The target was the adaptor protein ClpS core domain-containing protein from Sphingobacteriaceae.

Target sequence: MSTVIETEVLEEVEVSSDIGEPVKLILWNDDFNTFEHVIACLIKYIKKTYDEAEAIAWIVHTKGKSILLEGSRPNLVEYYNILKFKGLTVSLD

Starting minibinder sequence: LRPKSYYRRYARILRKLRNGEEFTEEEEEIATTLRIMSLLDRENGFDIEEFRRRIEEEAEAEQ

Co-folded model of the target and the binder:
């Protein structure tokens, strides 16, 4: 039945987006980084536009955190390491 | 984070947005940032009035 074939395709898609839950690169609020520094890092390393980076900085400041990227751990670990080296408070969740 | 230079600019823009006042070019950039914030924080229920109130409180505390 065609449903079986579509199920196998959907399972592959579901596995790629599945319970091995994609990790999130999260930027957390802190009391020492400036908006300028955060914005510059997000533009340079995460490739956000200026307006996106400024919006993220506000969300982090007012809500405590913002998701920067979602994906697999291997794809995100370098971004995490770079931002951590630049003094930002980040995690992979 | 340390947003000090942004509080008063944003407080003014939020009042103008609410009142339908005309924006300068610099103010249009901030309005764009506010729209992006609404999109990025959609899952958390972005509330522009709550944001305005918090920004105005922080702007007053900076005085």
């Amino acid at each position: 039945m065609s449903t079986v074939i579509e199920t196998e395709v959907l399972e592959e898609v579901e596995v790629s987006s599945d319970i091995g839950e994609p990790v999130k690169l999260i930027l957390w609020n802190d009391d020492f980084n400036t908006f300028e520094h955060v914005i510059a890092c997000l533009i340079k390393y995460i490739k956000k536009t200026y307006d996106e980076a400024e919006a993220i900085a506000w969300i982090v400041h007012t809500k405590g955190k913002s998701i920067l990227l979602e994906g697999s751990r291997p794809n995100l670990v370098e971004y995490y390491n770079i931002l951590k080296f630049k003094g930002l408070t980040v995690s992979l969740d | 984070l340390r947003p000090k230079s942004y509080y008063r600019r944003y407080a003014r823009i939020l009042r103008k947005l609410r009142n339908g006042e005309e924006f300068t070019e610099e103010e249009e950039e901030i309005a764009t940032t506010l729209r992006i914030m609404s999109l990025l924080d959609r899952e958390n229920g972005f509330d522009i009035e709550e944001f305005r109130r918090r920004i105005e409180e922080e702007a007053e505390a900076e005085q």

All structures and binding effects described here came from computation rather than measurement.

## Candidate 1: Y10L

With the starting design as the baseline, Y10L lowered predicted affinity. The binder's Tyr10, in helix 1, had hydrogen-bonded to the target's Glu54 and packed against Glu54 and Trp58. Leucine has neither a hydroxyl nor a ring, which may explain why no reliable complex emerged.

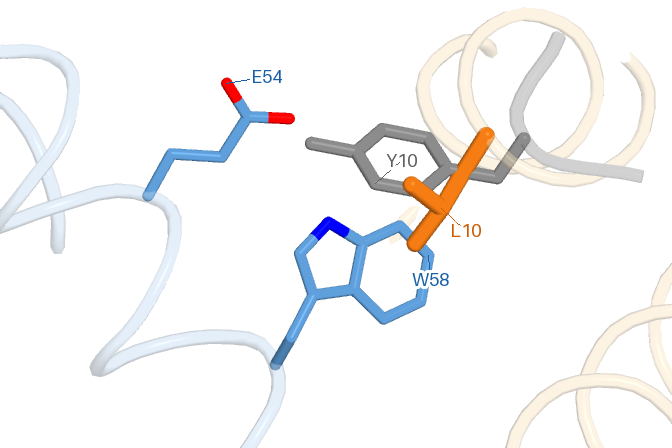
Y10L beside the target's Glu54 and Trp58, with the old side chain in gray, the new one in orange and target residues in blue. These views use one predicted model apiece and draw its polar contacts as dashes; only those that persist from model to model count as bonds in the text.

## Candidate 2: E29R

Once E29R was introduced, the design became a tighter binder in the model, and the new parent. Both side chains at this helix 2 position only grazed the target's Asp51, but a positive charge plausibly suited that acidic neighbor better. Elsewhere, the binder's Tyr6 and Asp41 gained packing against the target's Ile39 and Lys63, respectively.

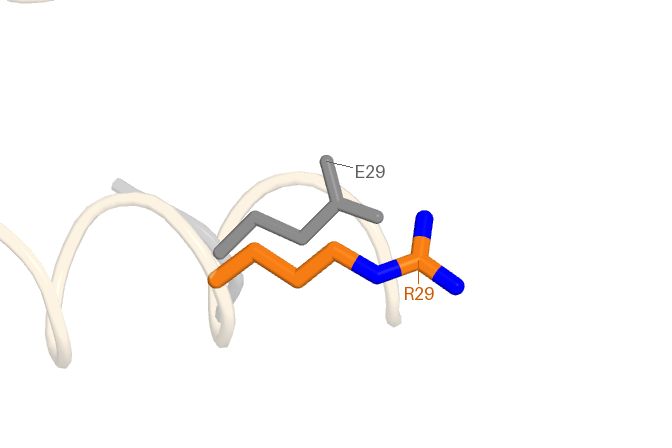
E29R, with no target residue near enough to be drawn.

## Candidate 3: R2F

According to the prediction, R2F made the binder much worse at holding the target. Arg2, in the binder's N-terminal loop, had hydrogen-bonded to the backbone of target residues Phe32, Asn33 and Phe35 and rested against Thr34. The variant could not be placed with confidence, suggesting that a nonpolar ring fitted this polar stretch poorly.

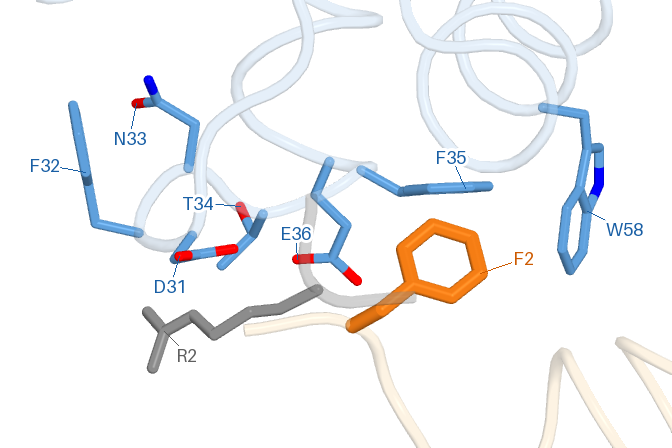
R2F laid onto the earlier design's pose, near target residues Asp31 to Glu36 and Trp58.

## Candidate 4: R2I

Relative to the parent, R2I lowered predicted affinity, and the binding mode was again uncertain. Like phenylalanine, isoleucine lacks side-chain hydrogen-bond donors, so both results pointed to a preference for the flexible, polar arginine beside the target's loop.

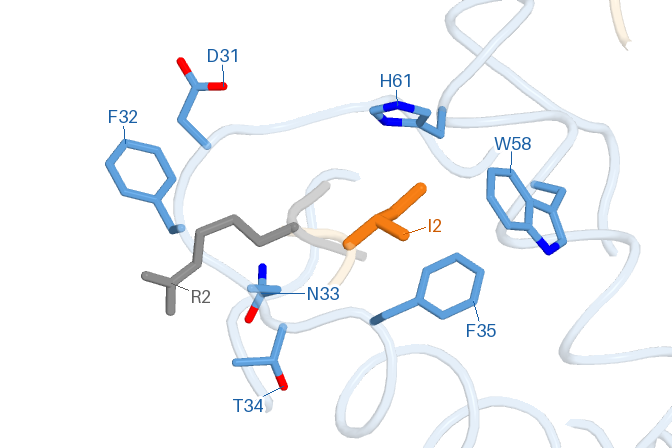
R2I near the target's Asp31 to Phe35, Trp58 and His61.

## Candidate 5: F51Y

With F51Y, the design was predicted to become a much weaker binder. Its Phe51, in helix 3, had lain against the target's Trp58 and Thr62. The variant gave no dependable pose, perhaps because the added hydroxyl found neither room nor a partner.

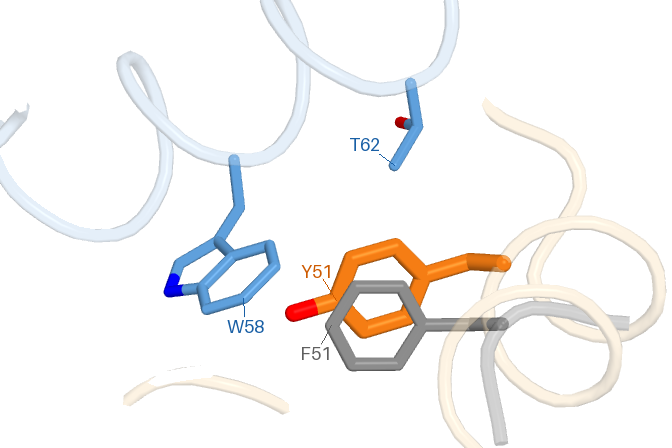
F51Y beside the target's Trp58 and Thr62.

## Candidate 6: F51M

The prediction showed F51M making the binder far worse at holding the target, with no convincing complex. Methionine kept the position nonpolar but gave up the flat ring against the target's Trp58. Taken with the tyrosine result, this suggested a need for phenylalanine's particular shape.

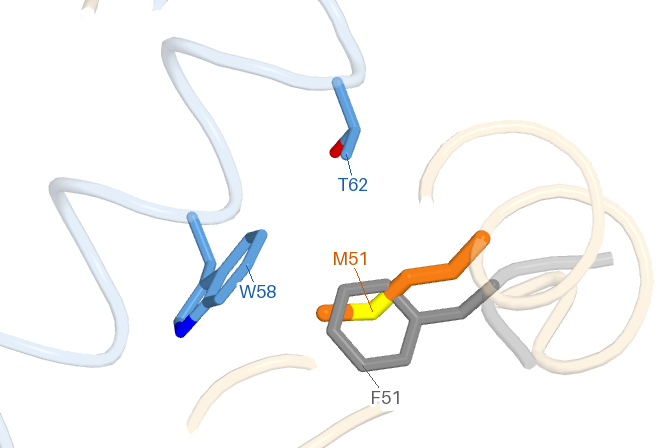
F51M beside the target's Trp58 and Thr62.

## Candidate 7: T33V and R54Y

Against the parent, T33V and R54Y together raised predicted affinity greatly, and both were carried forward. In helix 2, Val33 retained threonine's packing on the target's Glu54 and Ala55 and added Asp51. In helix 3, Tyr54 exchanged arginine's hydrogen bond to the backbone of the target's Thr62 for one to His61, while still lying against Thr62. Either the nonpolar packing or the new bond could have helped, as neither mutation was tested alone.

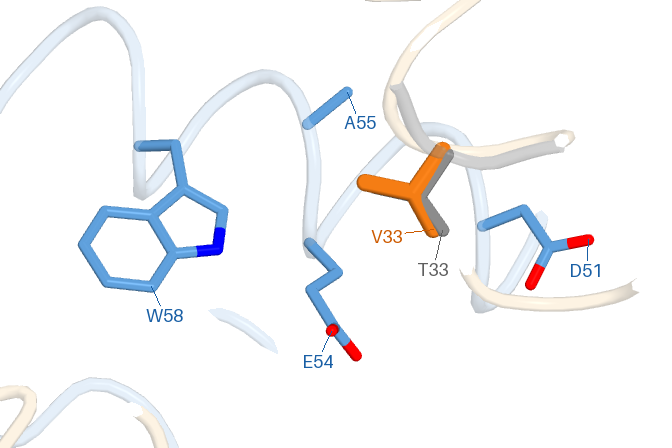
T33V among the target's Asp51, Glu54, Ala55 and Trp58.

## Candidate 8: L1M and V33I

Once L1M and V33I were introduced, modelled binding became weaker. The binder's Leu1 had nestled among the target's Asn33, Phe35, Val38, Ala57 and Val60, its backbone hydrogen-bonded to Asn29, Asp30 and His61. Met1 kept all of this except the Asn33 contact, and Ile33 had the same partners as valine. The binder's Arg29 also lost a salt bridge that it made in the parent with the target's Glu54. The decline could not be assigned to either mutation.

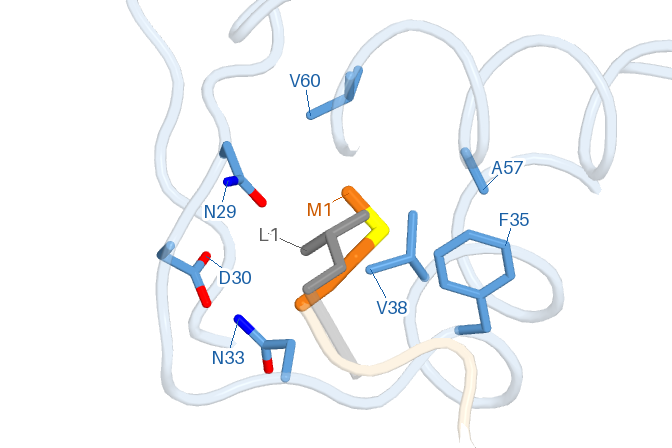
L1M among the target's Asn29, Asp30, Asn33, Phe35, Val38, Ala57 and Val60.

## Candidate 9: Y6W and Y10H

According to the prediction, Y6W with Y10H left the binder much worse at holding the target, and its placement became unreliable. These helix 1 tyrosines had both packed against the target's Glu54 and Trp58, with Tyr6 also reaching Phe35. Tryptophan may have been too bulky, or histidine too short to preserve the hydrogen bond to Glu54.

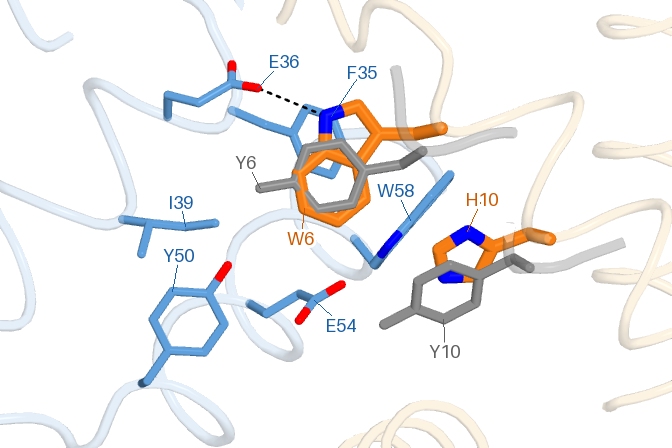
Y6W and Y10H near the target's Phe35, Glu36, Ile39, Tyr50, Glu54 and Trp58.

## Candidate 10: P3A and F23L

Compared with the parent, P3A and F23L raised predicted affinity, and this candidate took its place. In the N-terminal loop, Ala3 kept proline's contacts with the target's Phe35 and Trp58 but not His61. Binder position 23, also in a loop, had no lasting target contact before or after. The binder's Tyr10 gained a hydrogen bond to the target's Trp58, so the benefit may have been indirect.

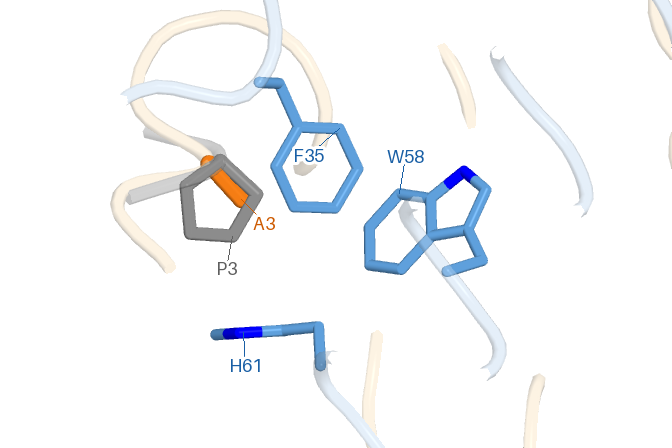
P3A beside the target's Phe35, Trp58 and His61.

## Candidate 11: A3D and R29L

With A3D and R29L in place, the design became a far weaker binder in the model and lacked a credible pose. Aspartate put a charge where the binder's Ala3 had met the target's aromatic Phe35 and Trp58. Leucine could not make the salt bridges that Arg29 had by then formed with the target's Asp51 and Glu54, alongside packing on Tyr50 and Asp51. Either change might have been responsible.

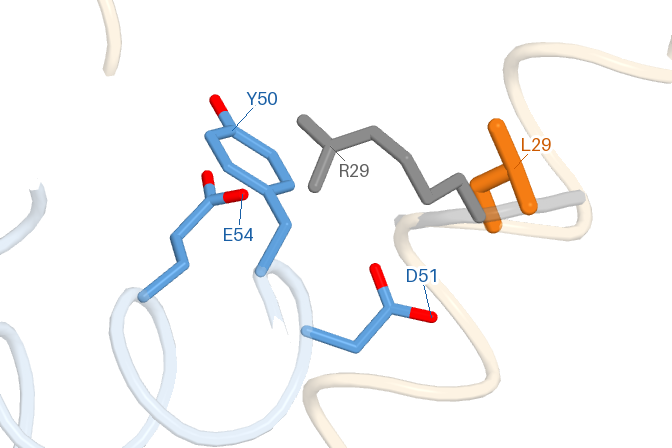
R29L near the target's Tyr50, Asp51 and Glu54.

## Candidate 12: A3P and E62A

By the prediction, A3P with E62A made the binder no better or worse at holding the target, so the parent was retained. The restored proline regained contact with the target's His61, while binder position 62, in helix 3, made no persistent contact in either form. Unless the two effects cancelled, proline and alanine served about equally well.

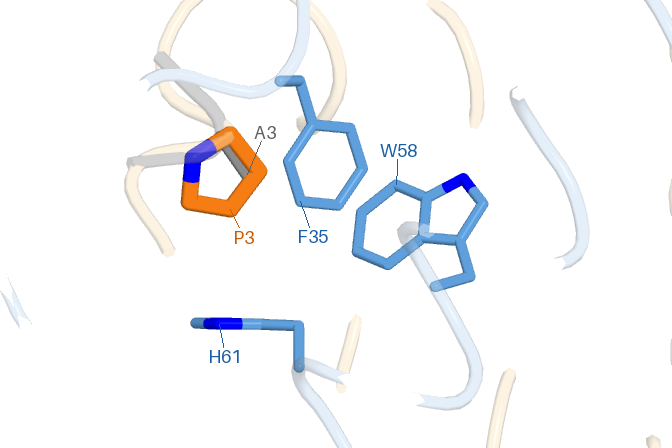
A3P beside the target's Phe35, Trp58 and His61.

## Candidate 13: D41A and Y54F

With the parent as the baseline, D41A and Y54F lowered predicted affinity sharply. In helix 2, Ala41 lost aspartate's salt bridge to the target's Lys63 and only brushed Ile59. Phe54 stayed against the target's Thr62 but lost the hydrogen bond and packing with His61. Contacts also shifted elsewhere: the binder's Asn44 and Phe46 gained some, while Arg2, Tyr6 and Tyr10 lost some. Removing both polar links may have unsettled the interface, though their contributions were not separated.

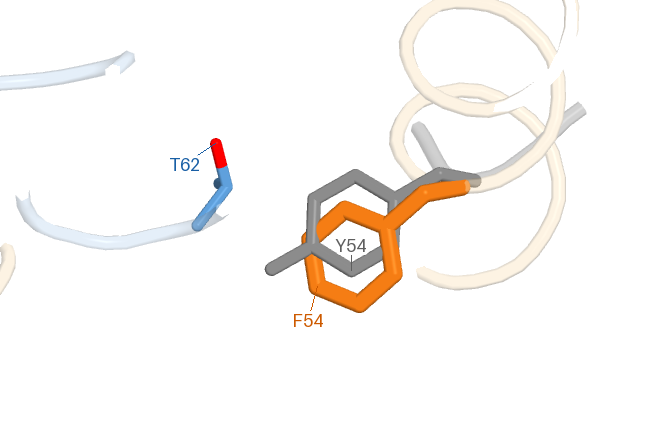
Y54F near the target's Thr62, with the old binder laid onto the new pose.

## Candidate 14: L1V

Once L1V was introduced, the design was expected to bind more weakly. Val1 touched only the target's Thr34 and Phe35, losing leucine's reach to Val38, Ala57 and Val60 and its backbone hydrogen bonds to Asn29, Asp30 and His61. The shorter side chain was apparently unable to seat the N-terminus in this pocket.

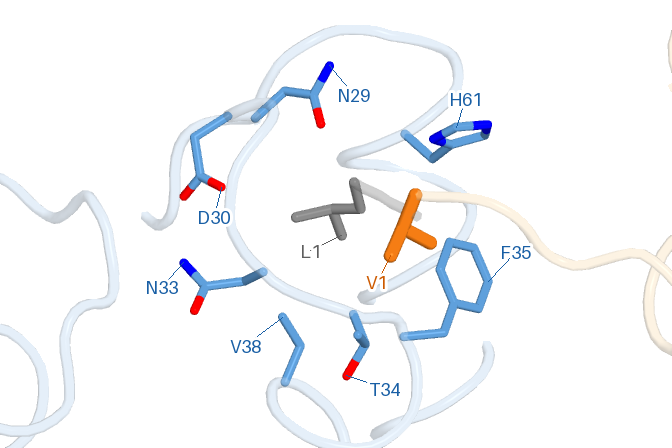
L1V near the target's Asn29, Asp30, Asn33, Thr34, Phe35, Val38 and His61.

## Candidate 15: I36M

According to the prediction, I36M left the binder's hold on the target about the same, and it was not kept. In helix 2, Met36 preserved packing on the target's Glu52 and Ala55 but not Asp51. The binder's Ala3 gained a contact, while Arg29 and Leu40 lost some. The position seemed to tolerate either nonpolar shape.

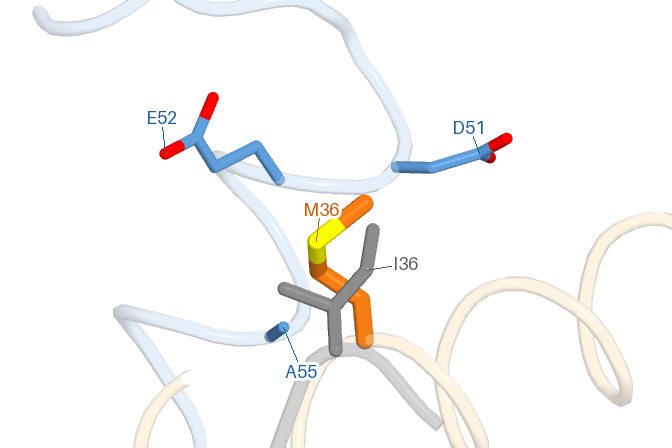
I36M beside the target's Asp51, Glu52 and Ala55.

## Candidate 16: I13A

Relative to the parent, I13A raised predicted affinity and was carried forward. Neither residue at this helix 1 position consistently touched the target, and the binder's Met37 and Leu40 actually lost some packing against it. The contacts did not explain the gain.

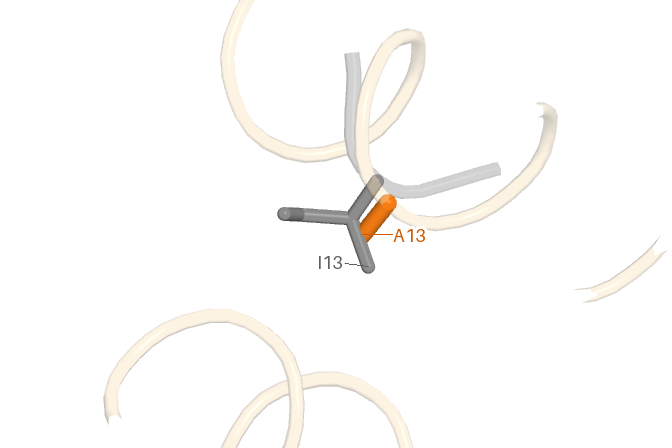
I13A, with no target residue near enough to be drawn.

## Candidate 17: L1F

With L1F, the design became neither a tighter nor a weaker binder in the model, and leucine was retained. Phe1 preserved the backbone hydrogen bonds and the packing on the target's Phe35, Val38, Ala57 and Val60, trading contact with Asn33 for Leu27, Asn29 and Asp30. The pocket thus appeared to accept a larger hydrophobic group without rewarding it.

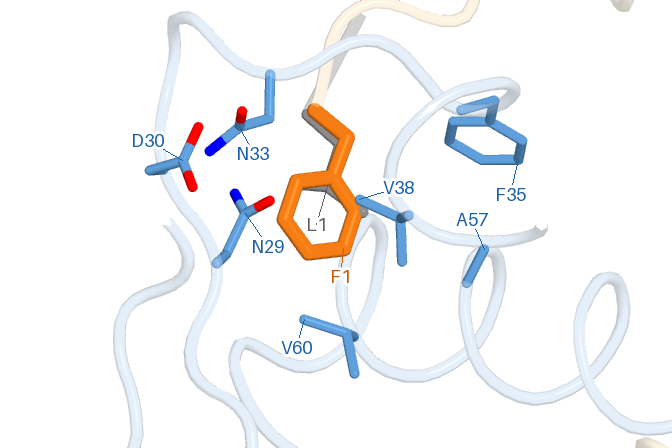
L1F among the target's Asn29, Asp30, Asn33, Phe35, Val38, Ala57 and Val60.

## Candidate 18: L1Y and Y10N

The prediction had L1Y and Y10N making the binder much worse at holding the target, with no well-defined complex. Tyrosine brought a hydroxyl to the largely nonpolar pocket that had held Leu1. Asparagine removed the ring and reach with which Tyr10 had packed against and hydrogen-bonded to the target's Glu54 and Trp58. The result was consistent with Y10L, but did not isolate the effect of Tyr1.

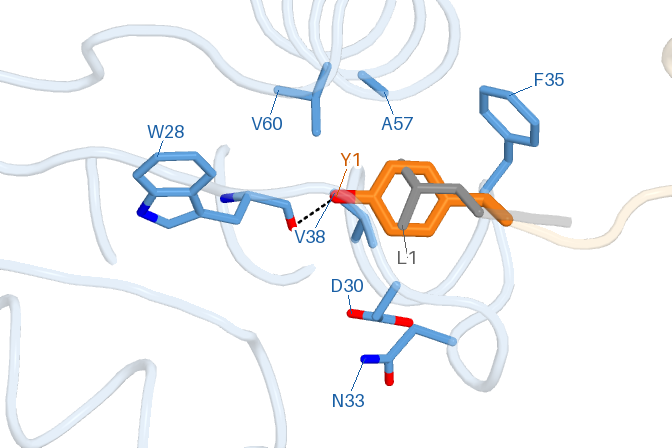
L1Y near the target's Trp28, Asp30, Asn33, Phe35, Val38, Ala57 and Val60.

## Candidate 19: V33M and F51Y

Against the parent, V33M and F51Y lowered predicted affinity greatly and left the pose unresolved. Methionine lengthened a side chain that had sat against the target's Asp51, Glu54 and Ala55, while tyrosine altered the ring contacting Trp58. Since F51Y alone had been very unfavorable in an earlier parent, little could be inferred about Met33.

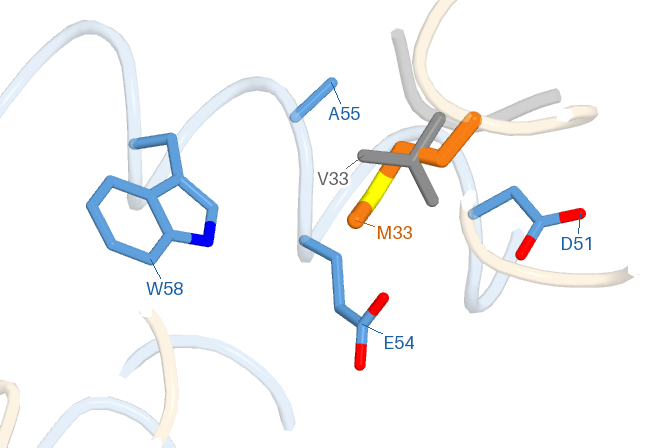
V33M among the target's Asp51, Glu54, Ala55 and Trp58.

## What the predictions favored

The best design was candidate 16, which carried P3A, I13A, F23L, E29R, T33V and R54Y. It had a confidently modelled interface and was predicted to bind far better than the starting design.

Final sequence: LRAKSYYRRYARALRKLRNGEELTEEEERIATVLRIMSLLDRENGFDIEEFRRYIEEEAEAEQ

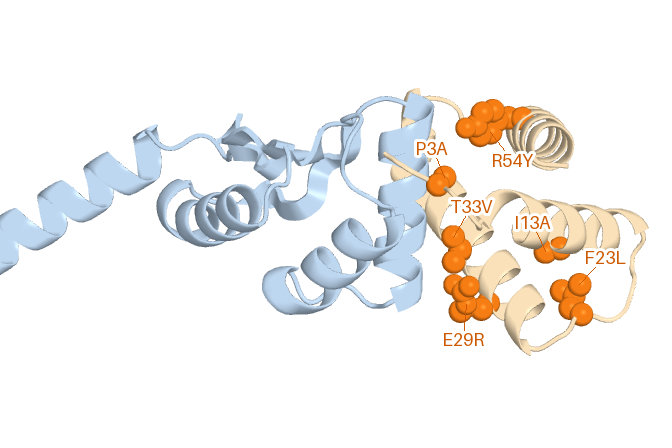
The final complex, with the target in pale blue, the binder in pale orange and side chains that differ from the start as orange spheres.

The predictions favored leucine or phenylalanine at binder position 1, filling the target's Phe35, Val38, Ala57 and Val60 pocket while the backbone bonded to Asn29, Asp30 and His61. Arginine was preferred at position 2, and alanine or proline at position 3. Around the target's Trp58, the binder presented Tyr6, Tyr7, Tyr10, Phe51 and Ile55, with single substitutions supporting Tyr10 and Phe51 most directly.

Along helix 2, the favored design laid nonpolar Val33, Ile36, Met37 and Leu40 over the target's Ala55 to Ile59 surface. Arginine was preferred to glutamate at position 29, near the target's acidic Asp51 and Glu54. Asp41 paired with the target's Lys63 and Tyr54 with its His61, although these two were only tested in paired mutations.

The predictions argued against valine at position 1, nonpolar residues at position 2, loss of tyrosine at position 10, tyrosine or methionine at position 51, and removing the polar groups at positions 41 and 54 together.